The target is a methylamine utilization protein from Sphaerotilaceae, or possibly one domain of it. Its binding site spans several strands and their adjoining loops, and mixes aromatic and aliphatic side chains with polar and charged ones.

Target sequence: MLATLAVLSAPLVHAAVWTVQVRDAGGAPVPDAVVAVELKGQPSKAAAGTAATMGQRDRQFQPQLLIVQTGTAVNFPNFDTVRHHVYSFSPTKRFELKLYAGTPVEPVVFDKAGVAQLGCNIHDRMSAHIVVVDTPLFGRADAQGEVRLDLPPGDHRVRLWAPRLGNAAPTAQPLTVAAGAPGVLKVELRD

The starting design is an 86-residue minibinder: QTFKELLKNFSEEEREELFEEIMEFLFELAEIEDKEEQKKLIEKNFPPKYQKKFKKLVEEKPPSMFSGKDLEKFWEIYAEFEDDNR

A model of the two together, with the target as the first chain:
Amino acid sequence: MLATLAVLSAPLVHAAVWTVQVRDAGGAPVPDAVVAVELKGQPSKAAAGTAATMGQRDRQFQPQLLIVQTGTAVNFPNFDTVRHHVYSFSPTKRFELKLYAGTPVEPVVFDKAGVAQLGCNIHDRMSAHIVVVDTPLFGRADAQGEVRLDLPPGDHRVRLWAPRLGNAAPTAQPLTVAAGAPGVLKVELRD
Amino acid sequence: QTFKELLKNFSEEEREELFEEIMEFLFELAEIEDKEEQKKLIEKNFPPKYQKKFKKLVEEKPPSMFSGKDLEKFWEIYAEFEDDNR
């Protein structure tokens, strides 16, 4: 056995779990920020048959923020006794589900990255966002503006978005991840 | 609430037809990215009295970004047009 096989077990240059802190320009944490990390040469979409649900209950969308990968089919079950209308004018996915009860026969497929801002014509307080990503890594920040991501070392790009931005496309900026022990990465949501 | 007052002039069936017409027009507008082309579509579909009001709304915000309150403003102008012309 030659020692050349030891070279194939190259040292620990691999992904580790980092905490990504999303802050605004004033340094305050940004809850519910969406963080999507581009890995060079690794665009990603949902596995075939991937589905998600954005229901309607108590005249609200549930959840009000949903993150899906491109290719995800989203169902919109209506759990209320009144009919609901669902619409999006957003460039990512323009569609309308006219007044309905129960679950529509067909889901809506989100195959273009971006942000869909959803509403209901009949219930003007109903709104929601579907953030569609084409990246292998993504997450939603918690109440402290933090999301944990399994990041390989390297020079990546991160896309950031938050609900106050409506259907604006997530903005990209550099994200450099050092080799070695993971820690905290601070990124700024630019309005 | 002017929009809610105007809706009282329409039967339930008329309100449903109004909503369908408004949504069809809004989807046409939202497919257009160029503001001058949006204005041309407005000019094609409405008499001058209402054109200025619609143009102001699309100038303030792209139709692709319209949400509940923006839709109410659009519907108010459209309902006024329909009420005036029936």

At the outset, helix 2 of the binder lays M23, L26, F27 and A30 around target F89, while L71 in helix 5 meets target Y87. All structures and outcomes here come from computation, not from measurement. Each mutant is built from and compared with the best design so far, called the current lead.

The predicted effect of L71->I on affinity is beneficial. Leucine at this helix 5 position touches target Y87, whereas isoleucine reaches both Y87 and F89, and binder M23 gains a contact with target H85. The two side chains are the same size, so the advantage probably lies in how the branched shape fits the aromatic pair. This mutant becomes the current lead.

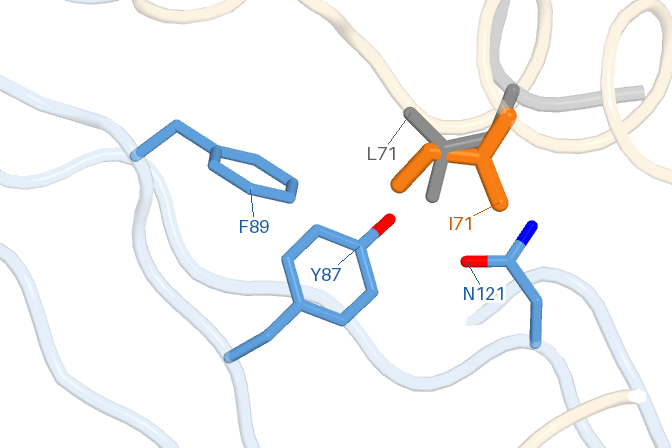
L71->I beside target Y87, F89 and N121, with the old side chain in gray, the new one in orange and target residues in blue. The close-ups each come from a single predicted structure, whose polar contacts are dashed; the description keeps to bonds found in a majority of the models.

Taken as a pair, I71->L + W75->F appears binding-neutral in the model. Restoring leucine gives up target F89, while phenylalanine, a turn along helix 5, settles against target I122, which tryptophan only grazes. A gain at one position may offset a loss at the other. The current lead keeps I71 and W75.

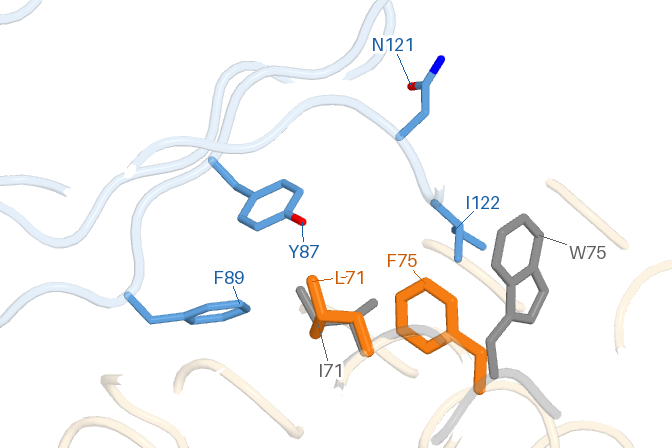
I71->L + W75->F with target Y87, F89, N121 and I122.

Within helix 2 of the binder, E16->L decreases predicted affinity. Glutamate forms a salt bridge with target R83 and lies against target L99 and I122. Leucine retains only the L99 contact, suggesting that a nonpolar side chain cannot make up for the lost charge pair. E16 stays.

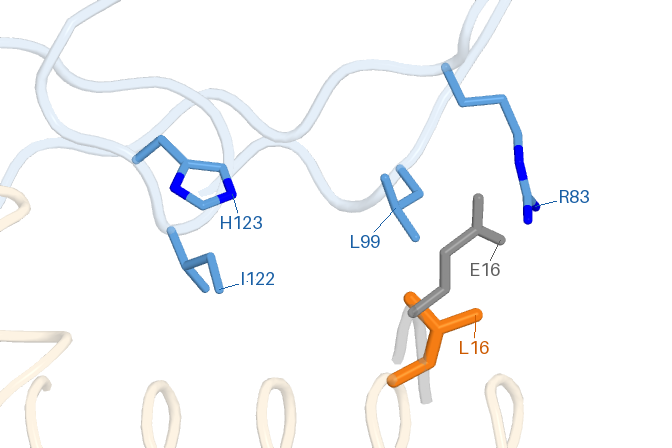
E16->L with target R83, L99, I122 and H123.

The expected effect of F27->Y on affinity is strongly detrimental. From helix 2, phenylalanine nestles among target Y87, S88, F89, R94, F95 and E96. With tyrosine, the binder cannot be placed reliably on the target. The added hydroxyl may find neither room nor a hydrogen-bond partner, although there is no dependable structure to confirm this. F27 is retained.

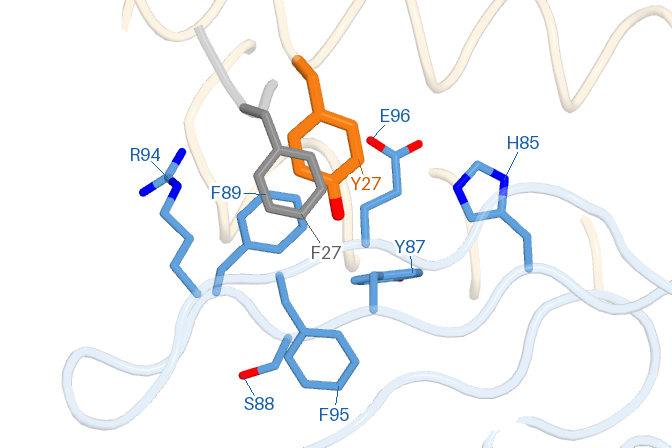
F27->Y among target Y87, S88, F89, R94, F95 and E96.

Taken together, G68->V + K69->E is predicted to favor binding greatly. In helix 5, glycine offers only a backbone hydrogen bond to target N121. Valine bonds through its backbone to target Q117 instead, and rests against the strand residues Y87, Q117, G119 and S127. Meanwhile, replacing lysine removes a positive charge near target R125, though the glutamate finds no lasting partner. Better packing and relief of repulsion may both contribute, and this mutant cannot separate them. Both changes enter the current lead.

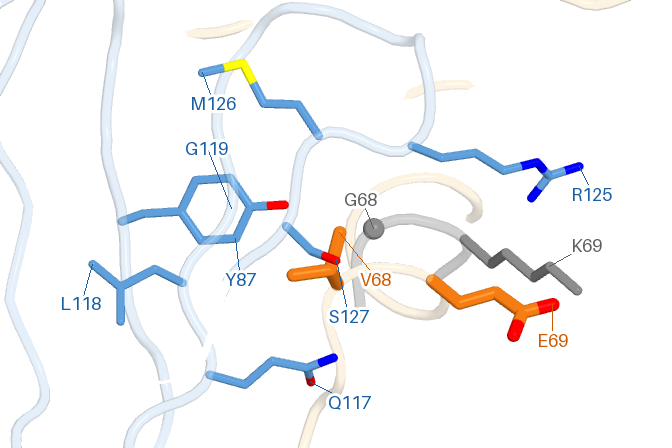
G68->V + K69->E with target Y87, Q117, G119, R125 and S127.

In a loop of the binder, S64->Y increases computed affinity. Serine merely brushes target F89, S90, P91 and R94, whereas tyrosine makes a backbone hydrogen bond to R94. Binder F66 also comes to rest on target F89, although binder V68 loses target G119. Because the tyrosine ring has no steady target contact, it may act by shaping the loop. Y64 is carried forward.

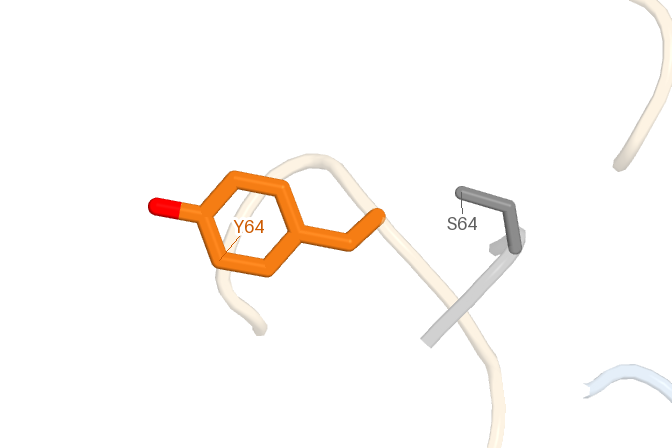
S64->Y, with the old binder laid onto the new pose and no target residue close enough to draw.

For E16->F, the modelled effect on affinity is severely detrimental. Like leucine before it, phenylalanine keeps target L99 but forfeits the salt bridge to target R83. Binder E13 pairs with R83 instead, yet binder E20 loses target L99, and binder E72 and W75 lose target H123. Both nonpolar replacements point to a need for the carboxylate at position 16, and the current lead is unchanged.

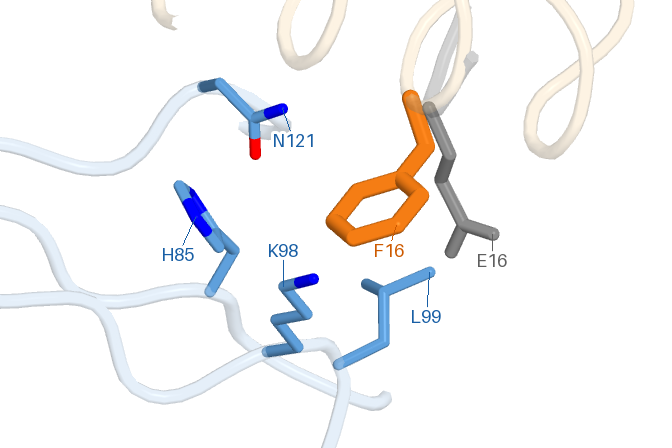
E16->F near target H85, K98, L99 and N121, with the old binder laid onto the new pose.

On its own, E20->Y is expected to disfavor binding markedly. This helix 2 glutamate lies against target L99, while tyrosine meets target K98 instead. Over in helix 5, binder E72 and W75 part from target H123, so the bulky ring may disturb how the binder sits as a whole. The change is dropped.

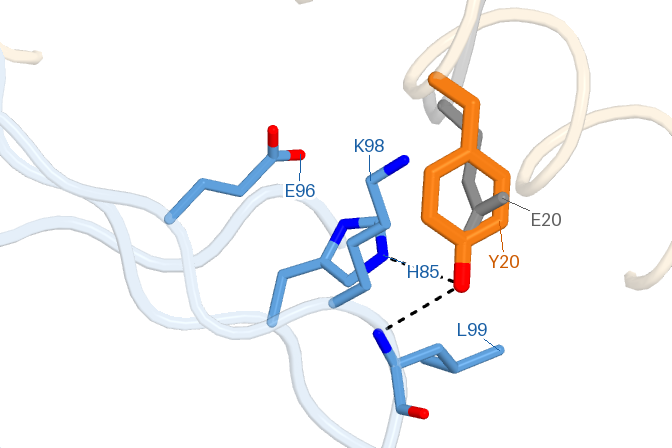
E20->Y with target H85, E96, K98 and L99.

Within the binder's loop, M65->E sharply decreases predicted affinity. Methionine covers target P91, a natural pairing of a flexible nonpolar chain with a proline ring. Glutamate leaves P91 and only skims target N167. Binder V68 trades target Y87 for G119, and binder F3 and E72 lose target H123. A charge seems poorly suited to this patch, and M65 remains.

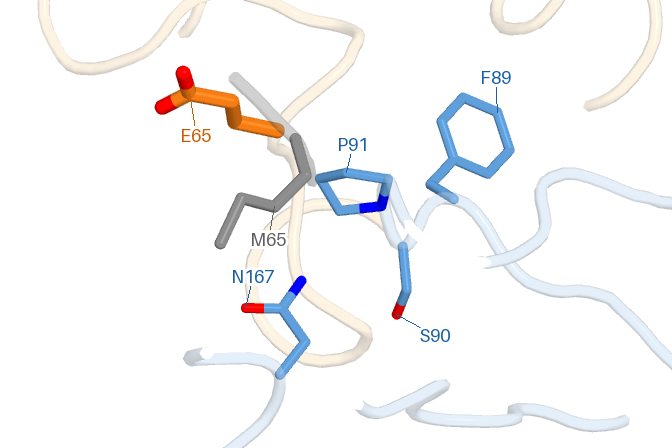
M65->E with target F89, S90, P91 and N167.

The computed effect of E72->I on affinity is detrimental. From helix 5, glutamate hydrogen-bonds to target H123. The isoleucine side chain cannot do so and sits against target D124, while binder F3 and L7 also come away from H123. The hydrogen bond may help organize several contacts around the histidine. The current lead keeps E72.

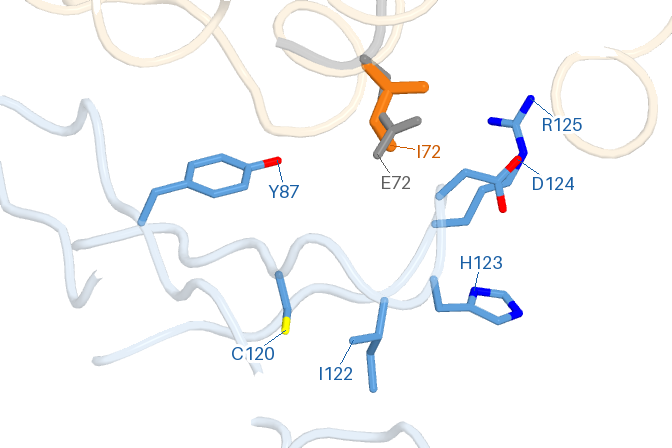
E72->I with target I122, H123, D124 and R125.

In combination, F19->M + E72->S appears to disfavor binding heavily in the model. The helix 2 phenylalanine touches target H85, Y87 and N121; methionine loses Y87 but adds target L99 and I122. Serine gives up the hydrogen bond to target H123, and binder F3 and W75 lose that residue too. Methionine's wider reach does not rescue the pair, but neither change can be blamed alone. Neither is kept.

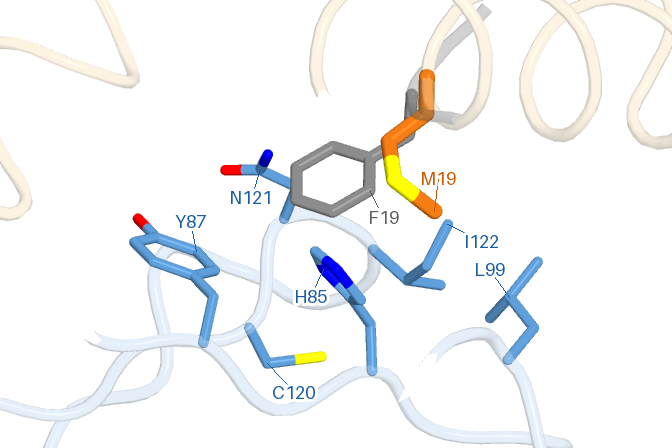
F19->M with target H85, Y87, L99, N121 and I122.

In helix 5 of the binder, W75->R greatly decreases expected affinity. In the current lead, tryptophan spreads across target N121, I122 and H123. Arginine yields no trustworthy bound arrangement, so its contacts are unknown. Since phenylalanine is tolerated here in an earlier paired mutant, this target loop probably prefers an aromatic face to a flexible, charged chain. W75 stays.

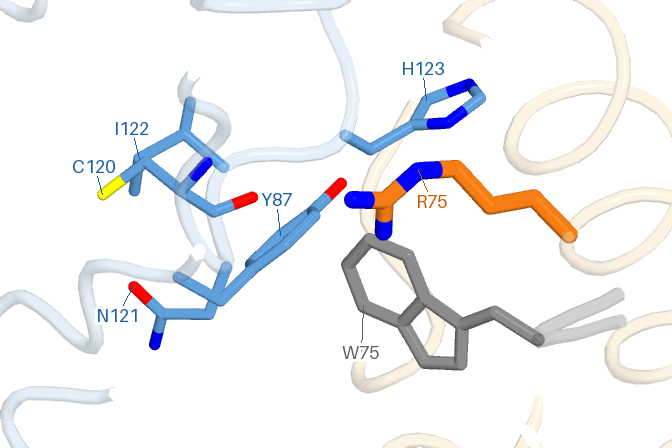
W75->R near target N121, I122 and H123, with the mutant laid onto the earlier design's pose.

The predicted effect of Y64->R on affinity is highly detrimental. Arginine preserves the loop's backbone hydrogen bond to target R94, so the local contact does not explain the result. Elsewhere, binder F27 loses target F95, and binder F3 and L7 lose target H123. A positive charge near R94, or an altered loop shape, could be responsible. Tyrosine is retained.

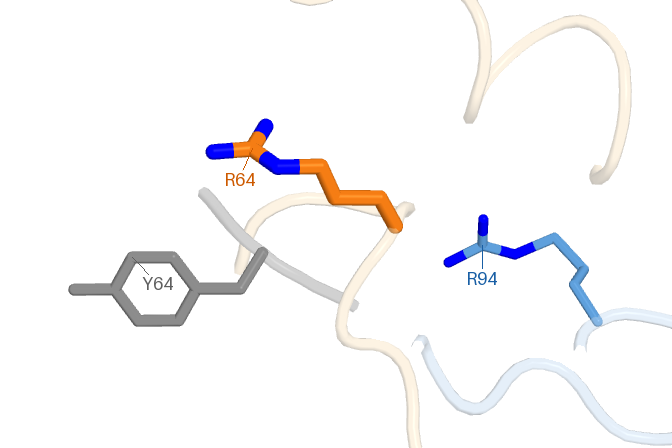
Y64->R beside target R94, with the old binder laid onto the new pose.

By itself, L7->P is predicted to disfavor binding. Leucine in helix 1 leans on target H123, while proline makes no stable contact. Binder F3 moves from target H123 to N121, and binder E72 loses its hydrogen bond. Proline lacks the backbone amide hydrogen that helices use, so it may distort helix 1 as well as remove a contact. The mutant is set aside.

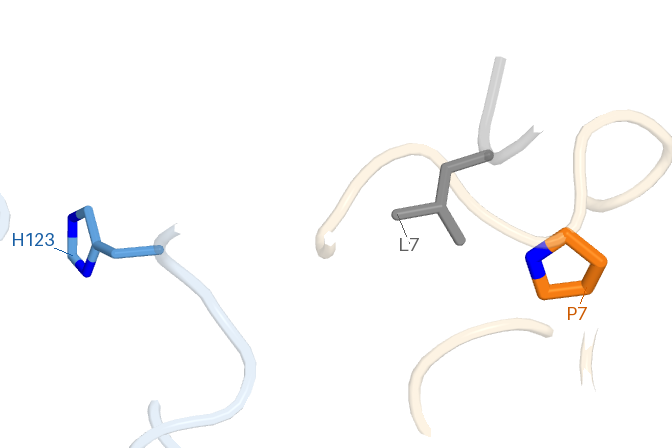
L7->P beside target H123.

Within the binder, F66->L + E72->F substantially decreases modelled affinity. In the loop, leucine hardly reaches target F89, on which the original ring rests. At position 72, phenylalanine replaces the hydrogen bond with packing against target N121, H123 and D124. Binder F3 and L7 lose target H123, and binder V68 shifts from target Y87 to D124. Either change could account for the decline, and both are discarded.

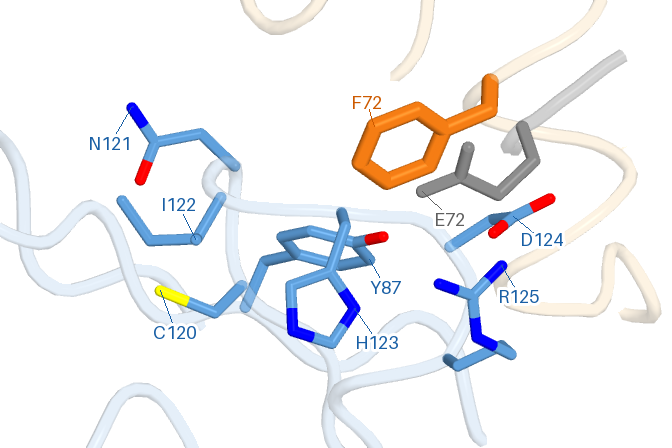
E72->F with target Y87, N121, H123 and D124.

For M23->Y + E72->T, the expected effect on affinity is strongly detrimental. The helix 2 methionine spans target H85, Y87 and F89. Tyrosine keeps F89, adds target E96 and hydrogen-bonds to the backbone of target S88 and F95, while threonine loses the bond to target H123. The binder shifts on the target, and its E16 no longer pairs with target R83. The new hydrogen bonds seem not to repay the disruption, though the share of each change is unclear. The current lead stands.

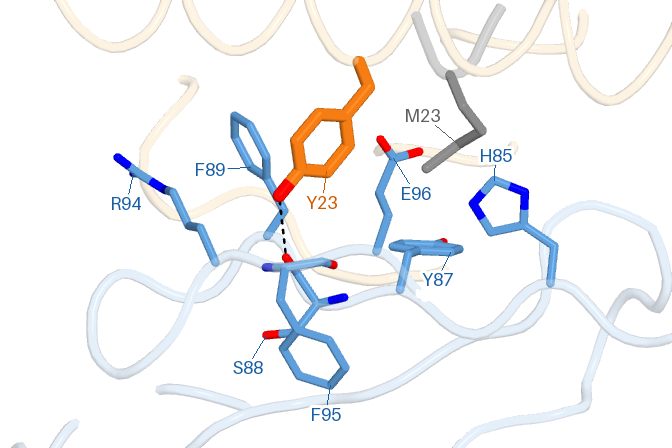
M23->Y among target H85, Y87, S88, F89, F95 and E96.

Taken alone, F66->I is computed to disfavor binding considerably. Both side chains reach target F89 from the loop, so the cause is not evident from that contact. Binder M65 leaves target P91 for a backbone hydrogen bond to target N167, and binder F3 and L7 lose target H123. An aromatic ring may support the loop better than an aliphatic chain, which is also consistent with the paired leucine mutant. F66 remains.

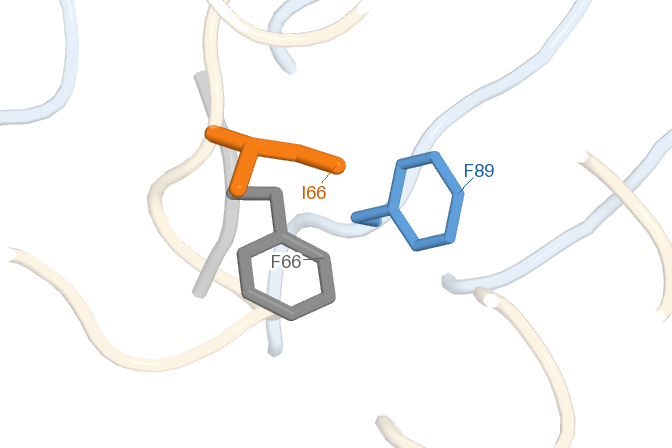
F66->I beside target F89.

In helix 1 of the binder, F3->D steeply decreases predicted affinity. Phenylalanine lies against target H123, whereas aspartate has no persistent partner. Binder E69 gains a salt bridge to target R125, and binder E72 moves its hydrogen bond from H123 to the R125 backbone, while binder M65 loses target P91. These new polar contacts apparently cannot replace the ones given up, and F3 is kept.

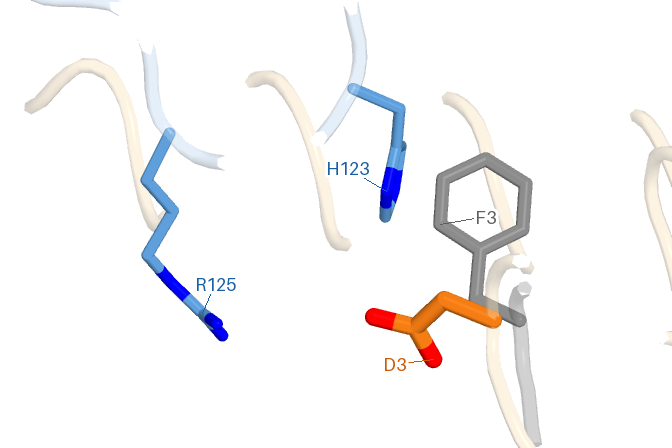
F3->D with target H123 and R125.

The best design overall carries S64->Y + G68->V + K69->E + L71->I. Its modelled interface is well defined, and it is predicted to bind far better than the starting design.

Final sequence: QTFKELLKNFSEEEREELFEEIMEFLFELAEIEDKEEQKKLIEKNFPPKYQKKFKKLVEEKPPYMFSVEDIEKFWEIYAEFEDDNR

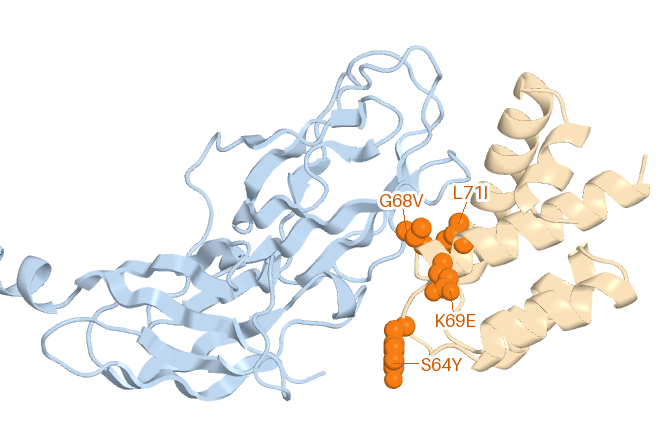
The whole final complex, with the target in pale blue, the binder in pale orange and the side chains that differ from the start as orange spheres.

The predictions favor a binder that surrounds target Y87 and F89 with closely fitting nonpolar side chains: F19, M23, L26, F27 and A30 from helix 2, F66 from the loop, and the branched V68 and I71 from helix 5. In the binder's loop, they prefer tyrosine at 64 and a nonpolar M65 over target P91. Around target H123, they favor hydrophobic F3 and L7, an aromatic residue at 75 and a hydrogen-bonding glutamate at 72, all from the binder. Binder E16 supplies the negative charge for target R83, and binder E20 rests on target L99. Glutamate at binder position 69 avoids a like charge near target R125, although its benefit is seen only together with V68.

The predictions disfavor charged replacements at binder positions 3, 64, 65 and 75, hydrophobic or aromatic replacements for the glutamates at 16, 20 and 72, and proline at 7. They also caution against seemingly conservative changes around target F89, where an added hydroxyl at binder position 27 or the loss of the ring at 66 carries a large predicted cost.